Client: The target is the MGS-like domain of the carbamoyl phosphate synthase large chain from Bacillus anthracis.

Target sequence: INIPTHGSVIITVADKDKEEAMEIAKRFHEIGYNLLATAGTAQSLTEQNIPVQVVNKIDSEDYNLLDIIRQGKAQFVINTLTKGKQPARDGFRIRRESVENGVACLTSLDTTRAILRVLESMTFSAHSMKEITQTKRHEVVHA

Starting antibody Fv, numbered sequentially along each chain: VH: QVQLVQSGAEVKKPGASVKVSCKASGYNFKYYFMHWVRQAPGQGLEWMGYIDTYFGIPKYNEKFRGKATMTSDTSASTAYMELSSLRSDDTAVYYCARQDPIISGLDYWGQGTTVTVSS VL: DIVMTQSPSTLSASVGDRVTITCKASQDIKHRLAWYQQKPGKAPKLLISDATTLESGVPSRFSGSGSGTEFTLTISSLQPDDFATYFCQQQRRIPYTFGQGTKLEIK

Predicted structure:
């Protein structure tokens, strides 16, 4: 997976994962990512003073998260499985659209945490090594 | 075309209140934060707060907590800021300004509302 | 509060000059910085978002660079329309503070 070092993250998680996703969202925000989330998650983030853009679910005729992915406005999508045929179908569409647009799509919060640890390490190293900011970052500066 | 139109200039006595309006057009109001920024005569810019128009939740610069009250009316695409217990040092131009929540920057600004507080 | 310090406070320059304005943050603000231009009696105008992104309709002679705590606005070849006051603003943590401003004057 090509892991971006900054940008925007879409958070669309099952209700059961919402509280765990809040920790993850806060960590992305701390390293400099902007957050987009569906309304329920966005409300919780807003209550914790974390700025977030509300995004519509894919069944909305209004500007929705698939439109955001197609326009290149997000660098990460976190989409965990929701029970039921419609949520599973929606999850598949999100993942497919992400792949087609070169956006990293994560379906597991455990995997997301692992990636966050890498990003947090790279972000710390980037601040300490300003002279290398022009080089594309493909490595963890520390392990 | 995005446009933010603010209510007209106000002259107030100390101790009064004032409510400034900011009417938005040309975009979907509830998906953008609305900020308030003040500028005293000959001075720089001072951030006062914003309102998350989707949820109706304001976030204040603590300096203005209790002084400023920020609200919005989504059906009218209008944000409001009320200043209470006015003092002469509240004399300033007050701007509303829009923010895309995922972009660091206030991309469109109202024309400003001059509030003059004189004894 | 994150303090944003601009330098210089006043800058005199001639048309055609390359000018730079620096903004320093008292804490790491990542790339959550904006640059604005303000002319007398007018609202500020956004030039640069997220430290480096040139806003639509802003001339390409403007550029922003930096991250973390040190940021630079550059005007590559000064035009008469560029004489104004410039502000930076951080949007990392509330309150979203502005720098004190840099007045760019005709020499």
């Amino acid at each position: 997976i090509n892991i971006p070092t900054h940008g925007s993250v879409i958070i669309t998680v099952a209700d059961k994962d919402k509280e765990e996703a809040m920790e993850i969202a806060k960590r992305f925000h701390e390293i400099g990512y902007n957050l987009l989330a569906t309304a329920g998650t966005a409300q919780s983030l807003t209550e914790q003073n974390i700025p977030v853009q509300v995004v519509n679910k894919i069944d909305s005729e209004d500007y929705n998260l698939l439109d955001i992915i197609r326009q290149g406005k997000a660098q990460f999508v976190i989409n965990t499985l929701t029970k039921g045929k419609q949520p599973a179908r929606d999850g598949f569409r999100i993942r497919r659209e992400s792949v087609e647009n070169g956006v990293a799509c994560l379906t597991s919060l455990d995997t997301t945490r692992a990636i966050l640890r890498v990003l947090e390490s790279m972000t710390f190293s980037a601040h300490s090594m300003k002279e290398i900011t022009q080089t594309k970052r493909h490595e963890v500066v520390h392990a | 075309q995005v446009q933010l139109v603010q209510s007209g200039a106000e002259v107030k006595k100390p101790g009064a209140s004032v409510k400034v309006s900011c009417k938005a057009s040309g975009y979907n109001f509830k998906y953008y934060f609305m900020h308030w920024v003040r500028q005293a005569p000959g001075q720089g810019l001072e951030w006062m707060g914003y309102i998350d128009t989707y949820f109706g939740i304001p976030k204040y610069n603590e300096k203005f907590r209790g002084k400023a009250t920020m609200t919005s009316d989504t059906s009218a695409s209008t944000a409001y800021m009320e200043l209470s217990s006015l003092r002469s040092d509240d004399t300033a131009v007050y701007y509303c300004a829009r923010q895309d929540p995922i972009i660091s920057g206030l991309d469109y600004w109202g024309q400003g509302t001059t509030v003059t507080v004189s004894s | 509060d994150i303090v944003m310090t601009q330098s210089p406070s006043t800058l005199s320059a001639s048309v055609g000059d390359r000018v730079t304005i620096t903004c320093k943050a008292s804490q790491d603000i990542k790339h959550r910085l904006a640059w604005y231009q303000q002319k007398p009696g007018k609202a500020p105008k956004l030039l640069i978002s997220d430290a480096t992104t040139l806003e639509s309709g802003v001339p390409s002679r403007f550029s922003g660079s930096g991250s973390g705590t040190e940021f630079t606005l550059t005007i590559s070849s000064l035009q008469p329309d560029d004489f104004a006051t410039y502000f930076c603003q951080q949007q990392r943590r509330i309150p979203y503070t502005f720098g004190q401003g840099t007045k760019l004057e005709i020499k």

Consultant: Every structure and outcome here is a computed prediction, with no binding measurements behind it.

Client: The first variant has heavy-chain Y to V at position 54 and I to Y at position 102. The original tyrosine touches target A39 and V54, the isoleucine target N34 and L36. What's the binding outcome?

Consultant: A large predicted reduction, with no reliable pose. Either substitution could be responsible.

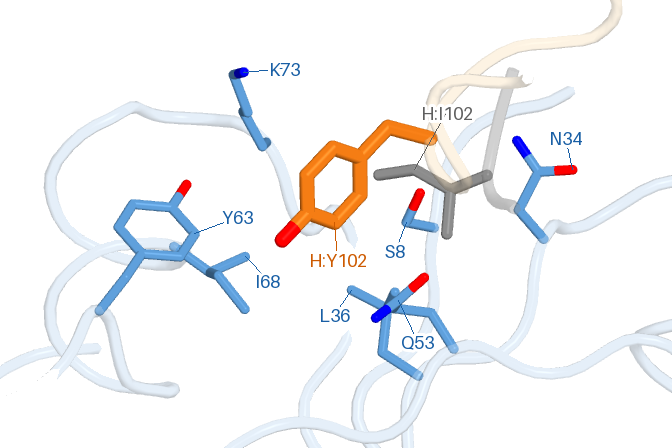
Heavy-chain I to Y at position 102, old side chain gray and new orange, with target residues including N34 and L36 in blue. Here and below, any dashes link polar atoms that lie close in one sampled model; some don't hold up in repeat predictions, and the text doesn't count them.

Client: Heavy-chain P101 rests against target Q53. What is the expected outcome of P to V at position 101?

Consultant: Probably unchanged binding. Valine also reaches target V52, but contacts elsewhere come and go, perhaps cancelling out.

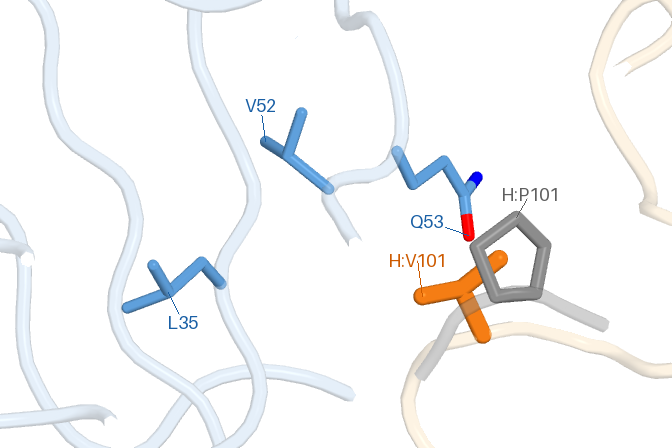
Heavy-chain P to V at position 101, beside target V52 and Q53.

Client: Heavy-chain I102 touches target L36 and N34, hydrogen-bonding to the latter through its backbone. Is I to Q at position 102 an upgrade?

Consultant: No, it's a large predicted downgrade, without a dependable pose. Polar glutamine may be a poor partner for the target's leucine.

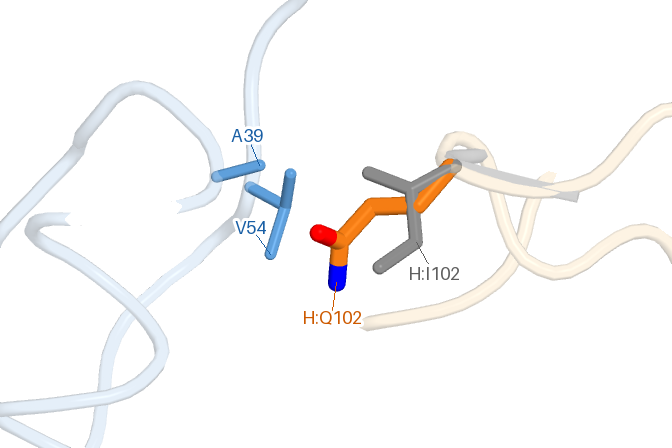
Heavy-chain I to Q at position 102, with target A39 and V54 and the old binder overlaid on the new pose.

Client: Heavy-chain F55 lies against target A42, Q43, T46 and V54. Is binding better after F to T at position 55, or not?

Consultant: Not. It's predicted to be far worse, and the pose is uncertain. Threonine is probably too small to cover this largely helical patch.

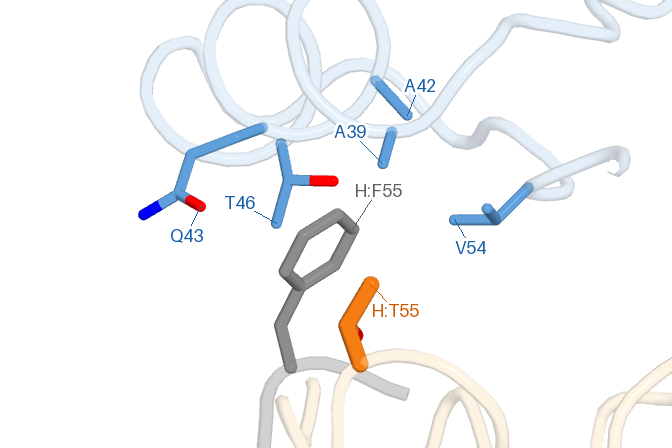
Heavy-chain F to T at position 55, with target A42, Q43, T46 and V54.

Client: What's the outcome of heavy-chain P to L at position 101 with light-chain K to L at position 30? The proline touches target Q53, the lysine target I31 and G32.

Consultant: A predicted improvement, making this the incumbent. Heavy-chain L101 contacts target V52 and Q53, and its backbone bonds to Q53. Light-chain L30 keeps target I31. Unlike proline, leucine has a backbone NH to donate, which may help, though neither substitution is isolated.

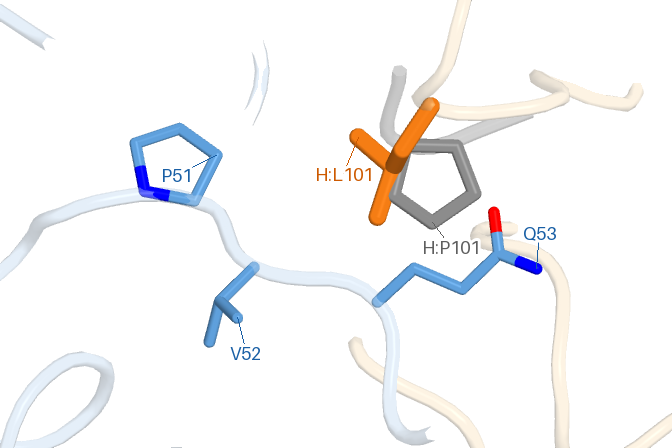
Heavy-chain P to L at position 101, with target P51, V52 and Q53.

Client: Light-chain R92 forms a salt bridge with target E30 and bonds to its backbone. What is expected from R to Q at position 92?

Consultant: Probably unchanged binding. Glutamine makes no lasting contact, suggesting that the bridge is dispensable.

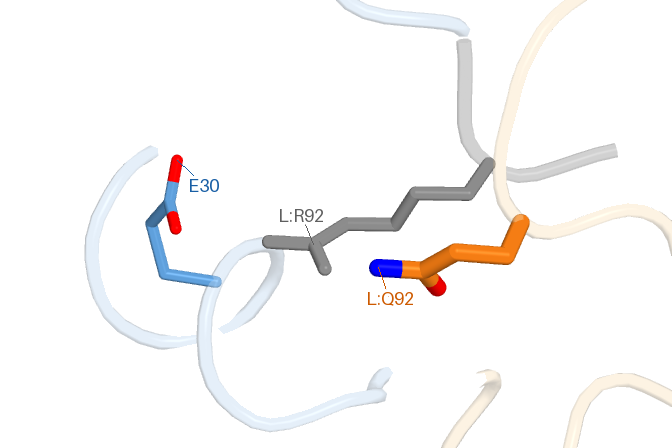
Light-chain R to Q at position 92, with target E30.

Client: Light-chain L30 touches target I31, while light-chain R32 hydrogen-bonds to target G32 and N34. Is L to Y at position 30 with R to F at position 32 an upgrade?

Consultant: No, it's a steep predicted downgrade, with no trustworthy pose. Two rings may crowd this edge, and phenylalanine cannot replace arginine's hydrogen bonds.

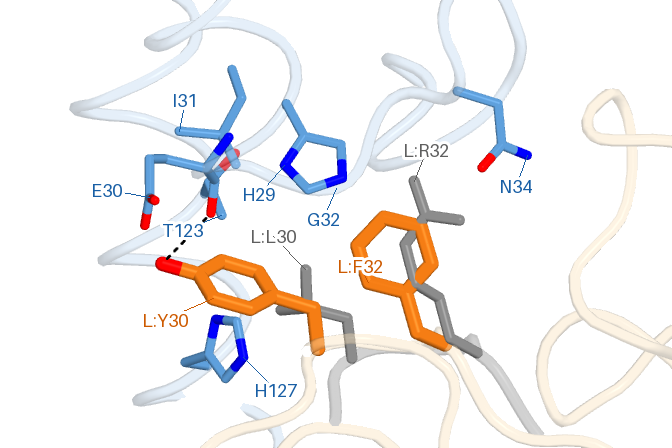
Light-chain L to Y at position 30 and R to F at position 32, with target I31, G32 and N34.

Client: Starting from those same contacts, is binding better after light-chain L to K at position 30 and R to W at position 32?

Consultant: No, it's predicted to be worse. Lysine touches target I31 and G32; tryptophan touches target H29 and G32 and bonds to N34. The lost bond to G32's backbone may matter, but so may the returning lysine.

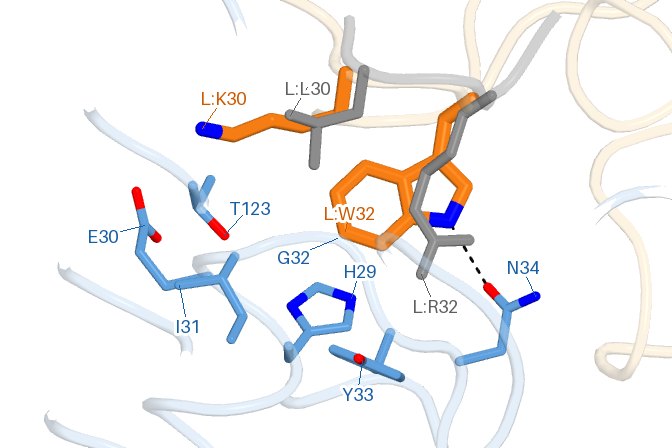
Light-chain L to K at position 30 and R to W at position 32, with target H29, I31, G32 and N34.

Client: Heavy-chain F55 covers the target helix around Q43, and heavy-chain L101 meets target V52 and Q53. What's the outcome of F to Y at position 55 with L to I at position 101?

Consultant: A predicted reduction. Tyrosine adds bonds to the target backbone at A39 and Q43, and isoleucine adds contacts with target P51 and N34. Some packing elsewhere disappears, but the contacts don't clearly explain the decline.

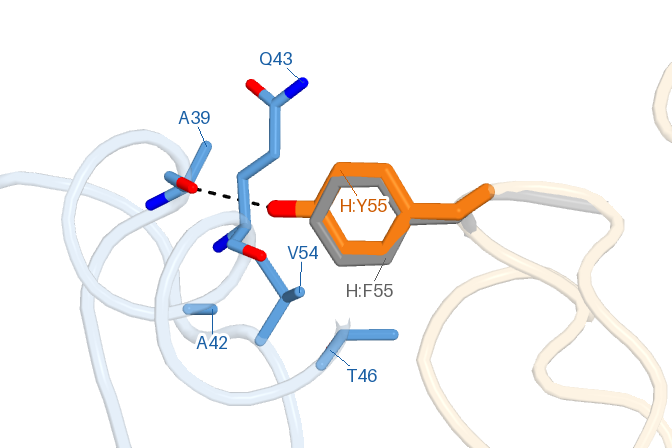
Heavy-chain F to Y at position 55, with target A39, Q43 and T46.

Client: Light-chain T53 has no stable target contact. What is expected from T to S at position 53?

Consultant: Probably unchanged binding. Serine also stays clear, so the missing methyl group likely matters little.

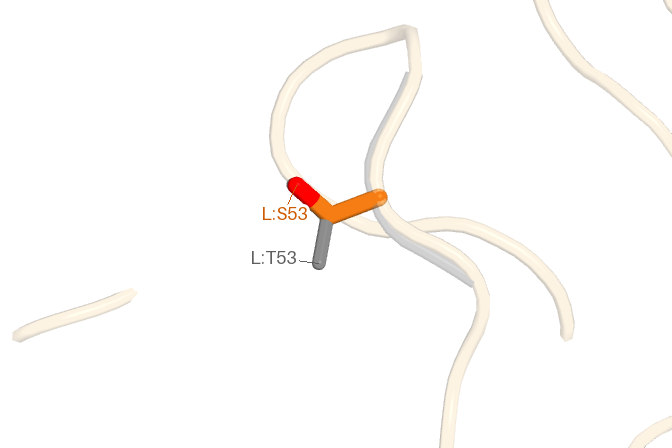
Light-chain T to S at position 53, the old binder overlaid on the new pose, with no target residue nearby.

Client: Heavy-chain T53 also lacks a stable contact. Is T to P at position 53 an upgrade over the incumbent?

Consultant: Yes, it's a predicted upgrade, and becomes the incumbent. Proline makes no lasting contact either, but may stiffen the loop carrying heavy-chain Y54 and F55. Among other shifts, heavy-chain Y32 gains contact with target Q53, and heavy-chain D100 forms a salt bridge with target K73.

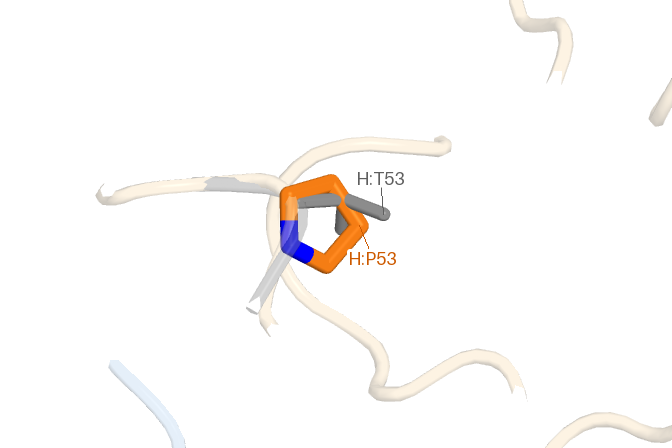
Heavy-chain T to P at position 53, with no target residue close enough to draw.

Client: Is binding better after heavy-chain S to G at position 104 and light-chain R to Q at position 92? The serine has no regular target partner; the arginine bonds to target E30's backbone.

Consultant: Slightly better in the prediction, so both join the incumbent. Neither new residue holds the target, but heavy-chain D100 trades target K73 for Q53, and heavy-chain L101's backbone bonds to target N34. Glycine may let that loop settle, though it isn't tested alone.

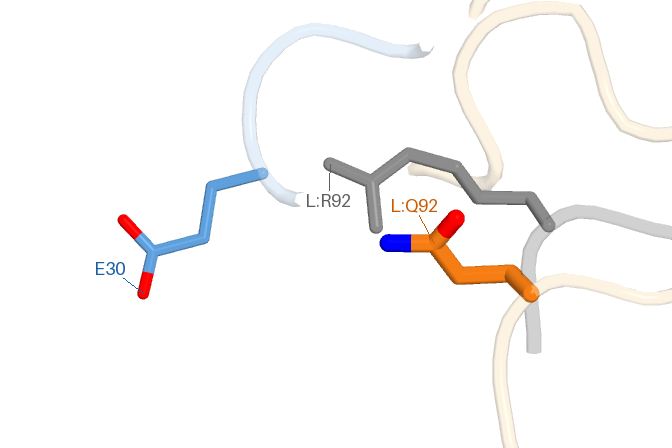
Light-chain R to Q at position 92, beside target E30.

Client: Heavy-chain Y31 touches target V54 and bonds to N56; light-chain L30 touches target I31. What's the outcome of Y to N at position 31 with L to D at position 30?

Consultant: No meaningful predicted shift. Asparagine bonds to target N56 and V54's backbone, perhaps offsetting lost packing, while aspartate only grazes the target.

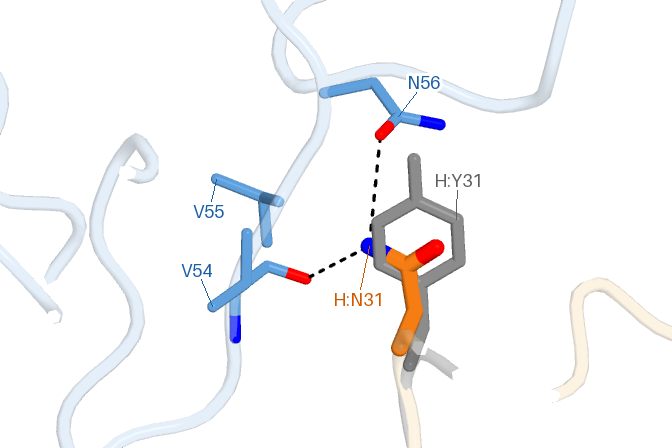
Heavy-chain Y to N at position 31, with target V54 and N56.

Client: Heavy-chain L101 lies along target P51, V52 and Q53, its backbone bonding to N34 and Q53. Light-chain L30 still meets target I31. What is expected from L to P at position 101 with L to K at position 30?

Consultant: Probably greatly diminished binding. Proline keeps only target Q53, and lysine touches target G32. Losing both backbone bonds is a plausible cause, although the two reversions come together.

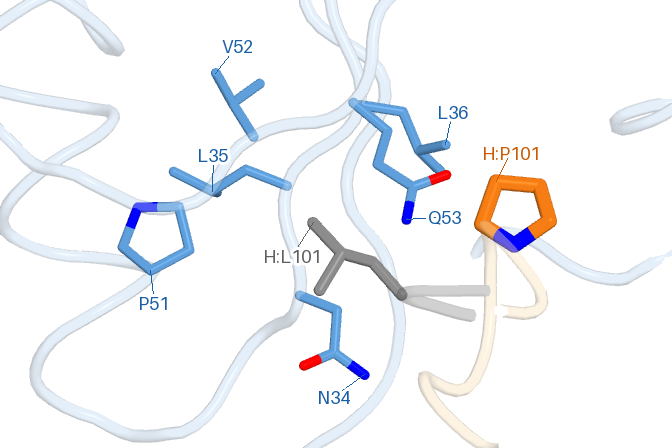
Heavy-chain L to P at position 101, with target N34, P51, V52 and Q53.

Client: Is heavy-chain Y to N at position 31 with light-chain H to L at position 31 an upgrade? The tyrosine contacts target V54 and N56, the histidine target T5.

Consultant: No, it's a predicted sideways move. Asparagine bonds to both of tyrosine's partners and leucine meets target H6, apparently an even exchange.

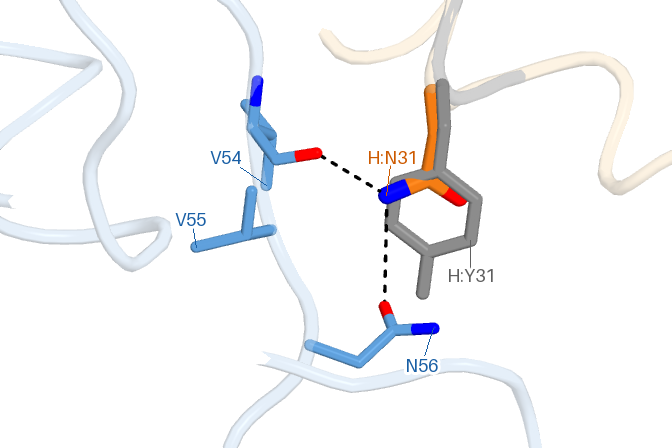
Heavy-chain Y to N at position 31, beside target V54, V55 and N56.

Client: Heavy-chain P58 has no persistent contact. Light-chain R32 touches target H29 and G32 and bonds to the backbone of H29 and Y33. Is binding better after P to A at position 58 and R to K at position 32?

Consultant: Not better; it's modelled as unchanged. Alanine stays clear, while lysine touches target G32 and bonds to N34, plausibly standing in as another long, positive side chain.

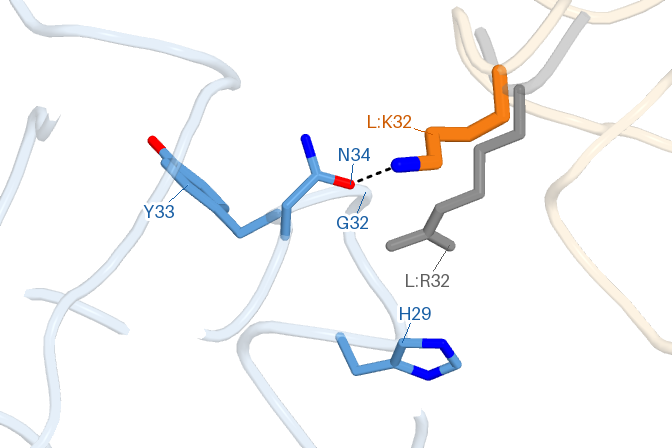
Light-chain R to K at position 32, with target H29, G32 and N34.

Client: What's the outcome of heavy-chain L to N at position 101 with light-chain R to Q at position 32? The leucine spans target P51 to Q53; the arginine holds target H29, G32 and Y33.

Consultant: A large predicted reduction. Asparagine adds bonds to target S8 and L35 but loses P51 and V52, while glutamine bonds to target G32 and N34. Extra hydrogen bonds seemingly cannot repay the lost nonpolar packing, the lost charge, or both.

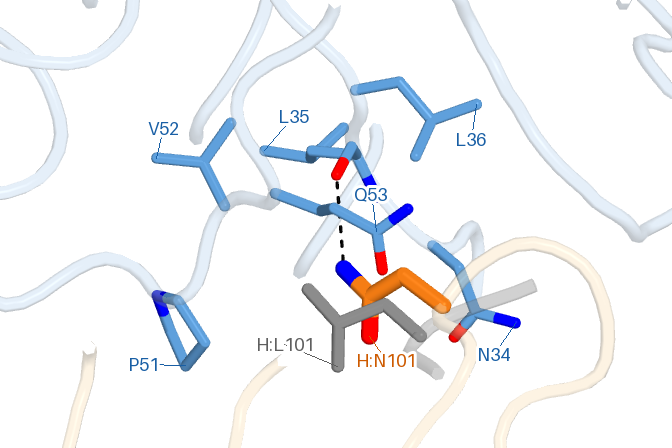
Heavy-chain L to N at position 101, with target L35, P51, V52 and Q53.

Client: Heavy-chain D52 just brushes target T46 and V52, and light-chain R32 holds target H29, G32 and Y33. What is expected from D to N at position 52 with R to K at position 32?

Consultant: Probably unchanged binding. Asparagine remains marginal, and lysine again meets target G32 and N34, so both appear tolerated.

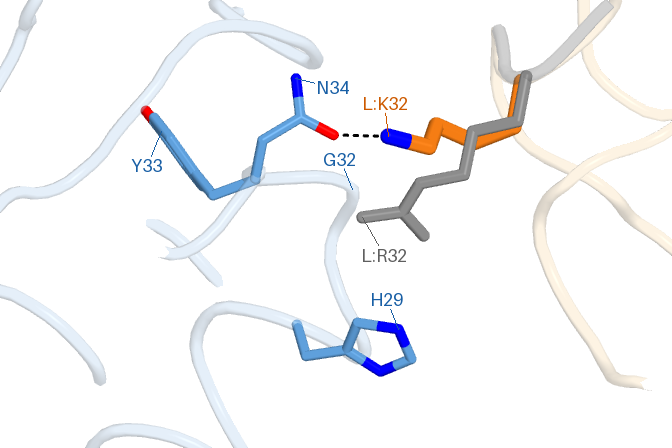
Light-chain R to K at position 32, beside target G32, Y33 and N34.

Client: Which design is best overall?

Consultant: The one with heavy-chain P53, L101 and G104 and light-chain L30 and Q92. It is predicted to be far better than the start, with a confidently modelled interface.

Its sequence: VH: QVQLVQSGAEVKKPGASVKVSCKASGYNFKYYFMHWVRQAPGQGLEWMGYIDPYFGIPKYNEKFRGKATMTSDTSASTAYMELSSLRSDDTAVYYCARQDLIIGGLDYWGQGTTVTVSS VL: DIVMTQSPSTLSASVGDRVTITCKASQDILHRLAWYQQKPGKAPKLLISDATTLESGVPSRFSGSGSGTEFTLTISSLQPDDFATYFCQQQQRIPYTFGQGTKLEIK

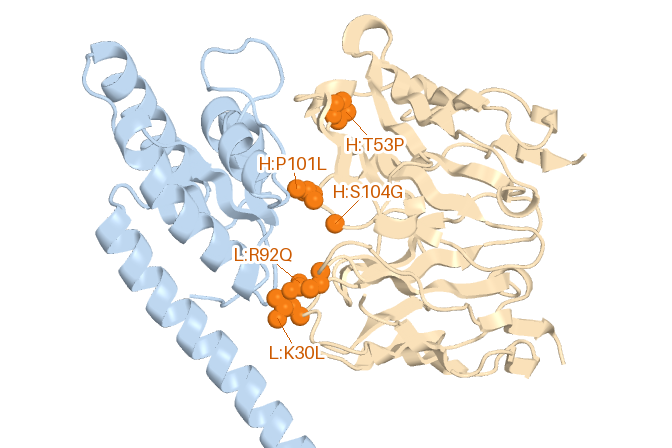
The final complex, target pale blue and binder pale orange, with side chains that differ from the start as orange spheres.

Client: What does this target want from a binder?

Consultant: The predictions favor a nonpolar heavy-chain core: F55 on the target helix, Y54 beside target A39 and V54, and I102 against target L36. At heavy-chain position 101, they favor leucine, lying along target P51 to Q53 with its backbone free to hydrogen-bond. Proline at heavy-chain position 53 seems to help indirectly, and light-chain position 32 does best with arginine or lysine. Heavy-chain position 31 and light-chain positions 31 and 92 look more forgiving.

They argue against threonine at heavy-chain position 55 and glutamine at 102. On the evidence of paired substitutions only, they also disfavor proline or asparagine at heavy-chain position 101 and aromatic rings at light-chain position 32. Added hydrogen bonds alone are no sign of better predicted binding.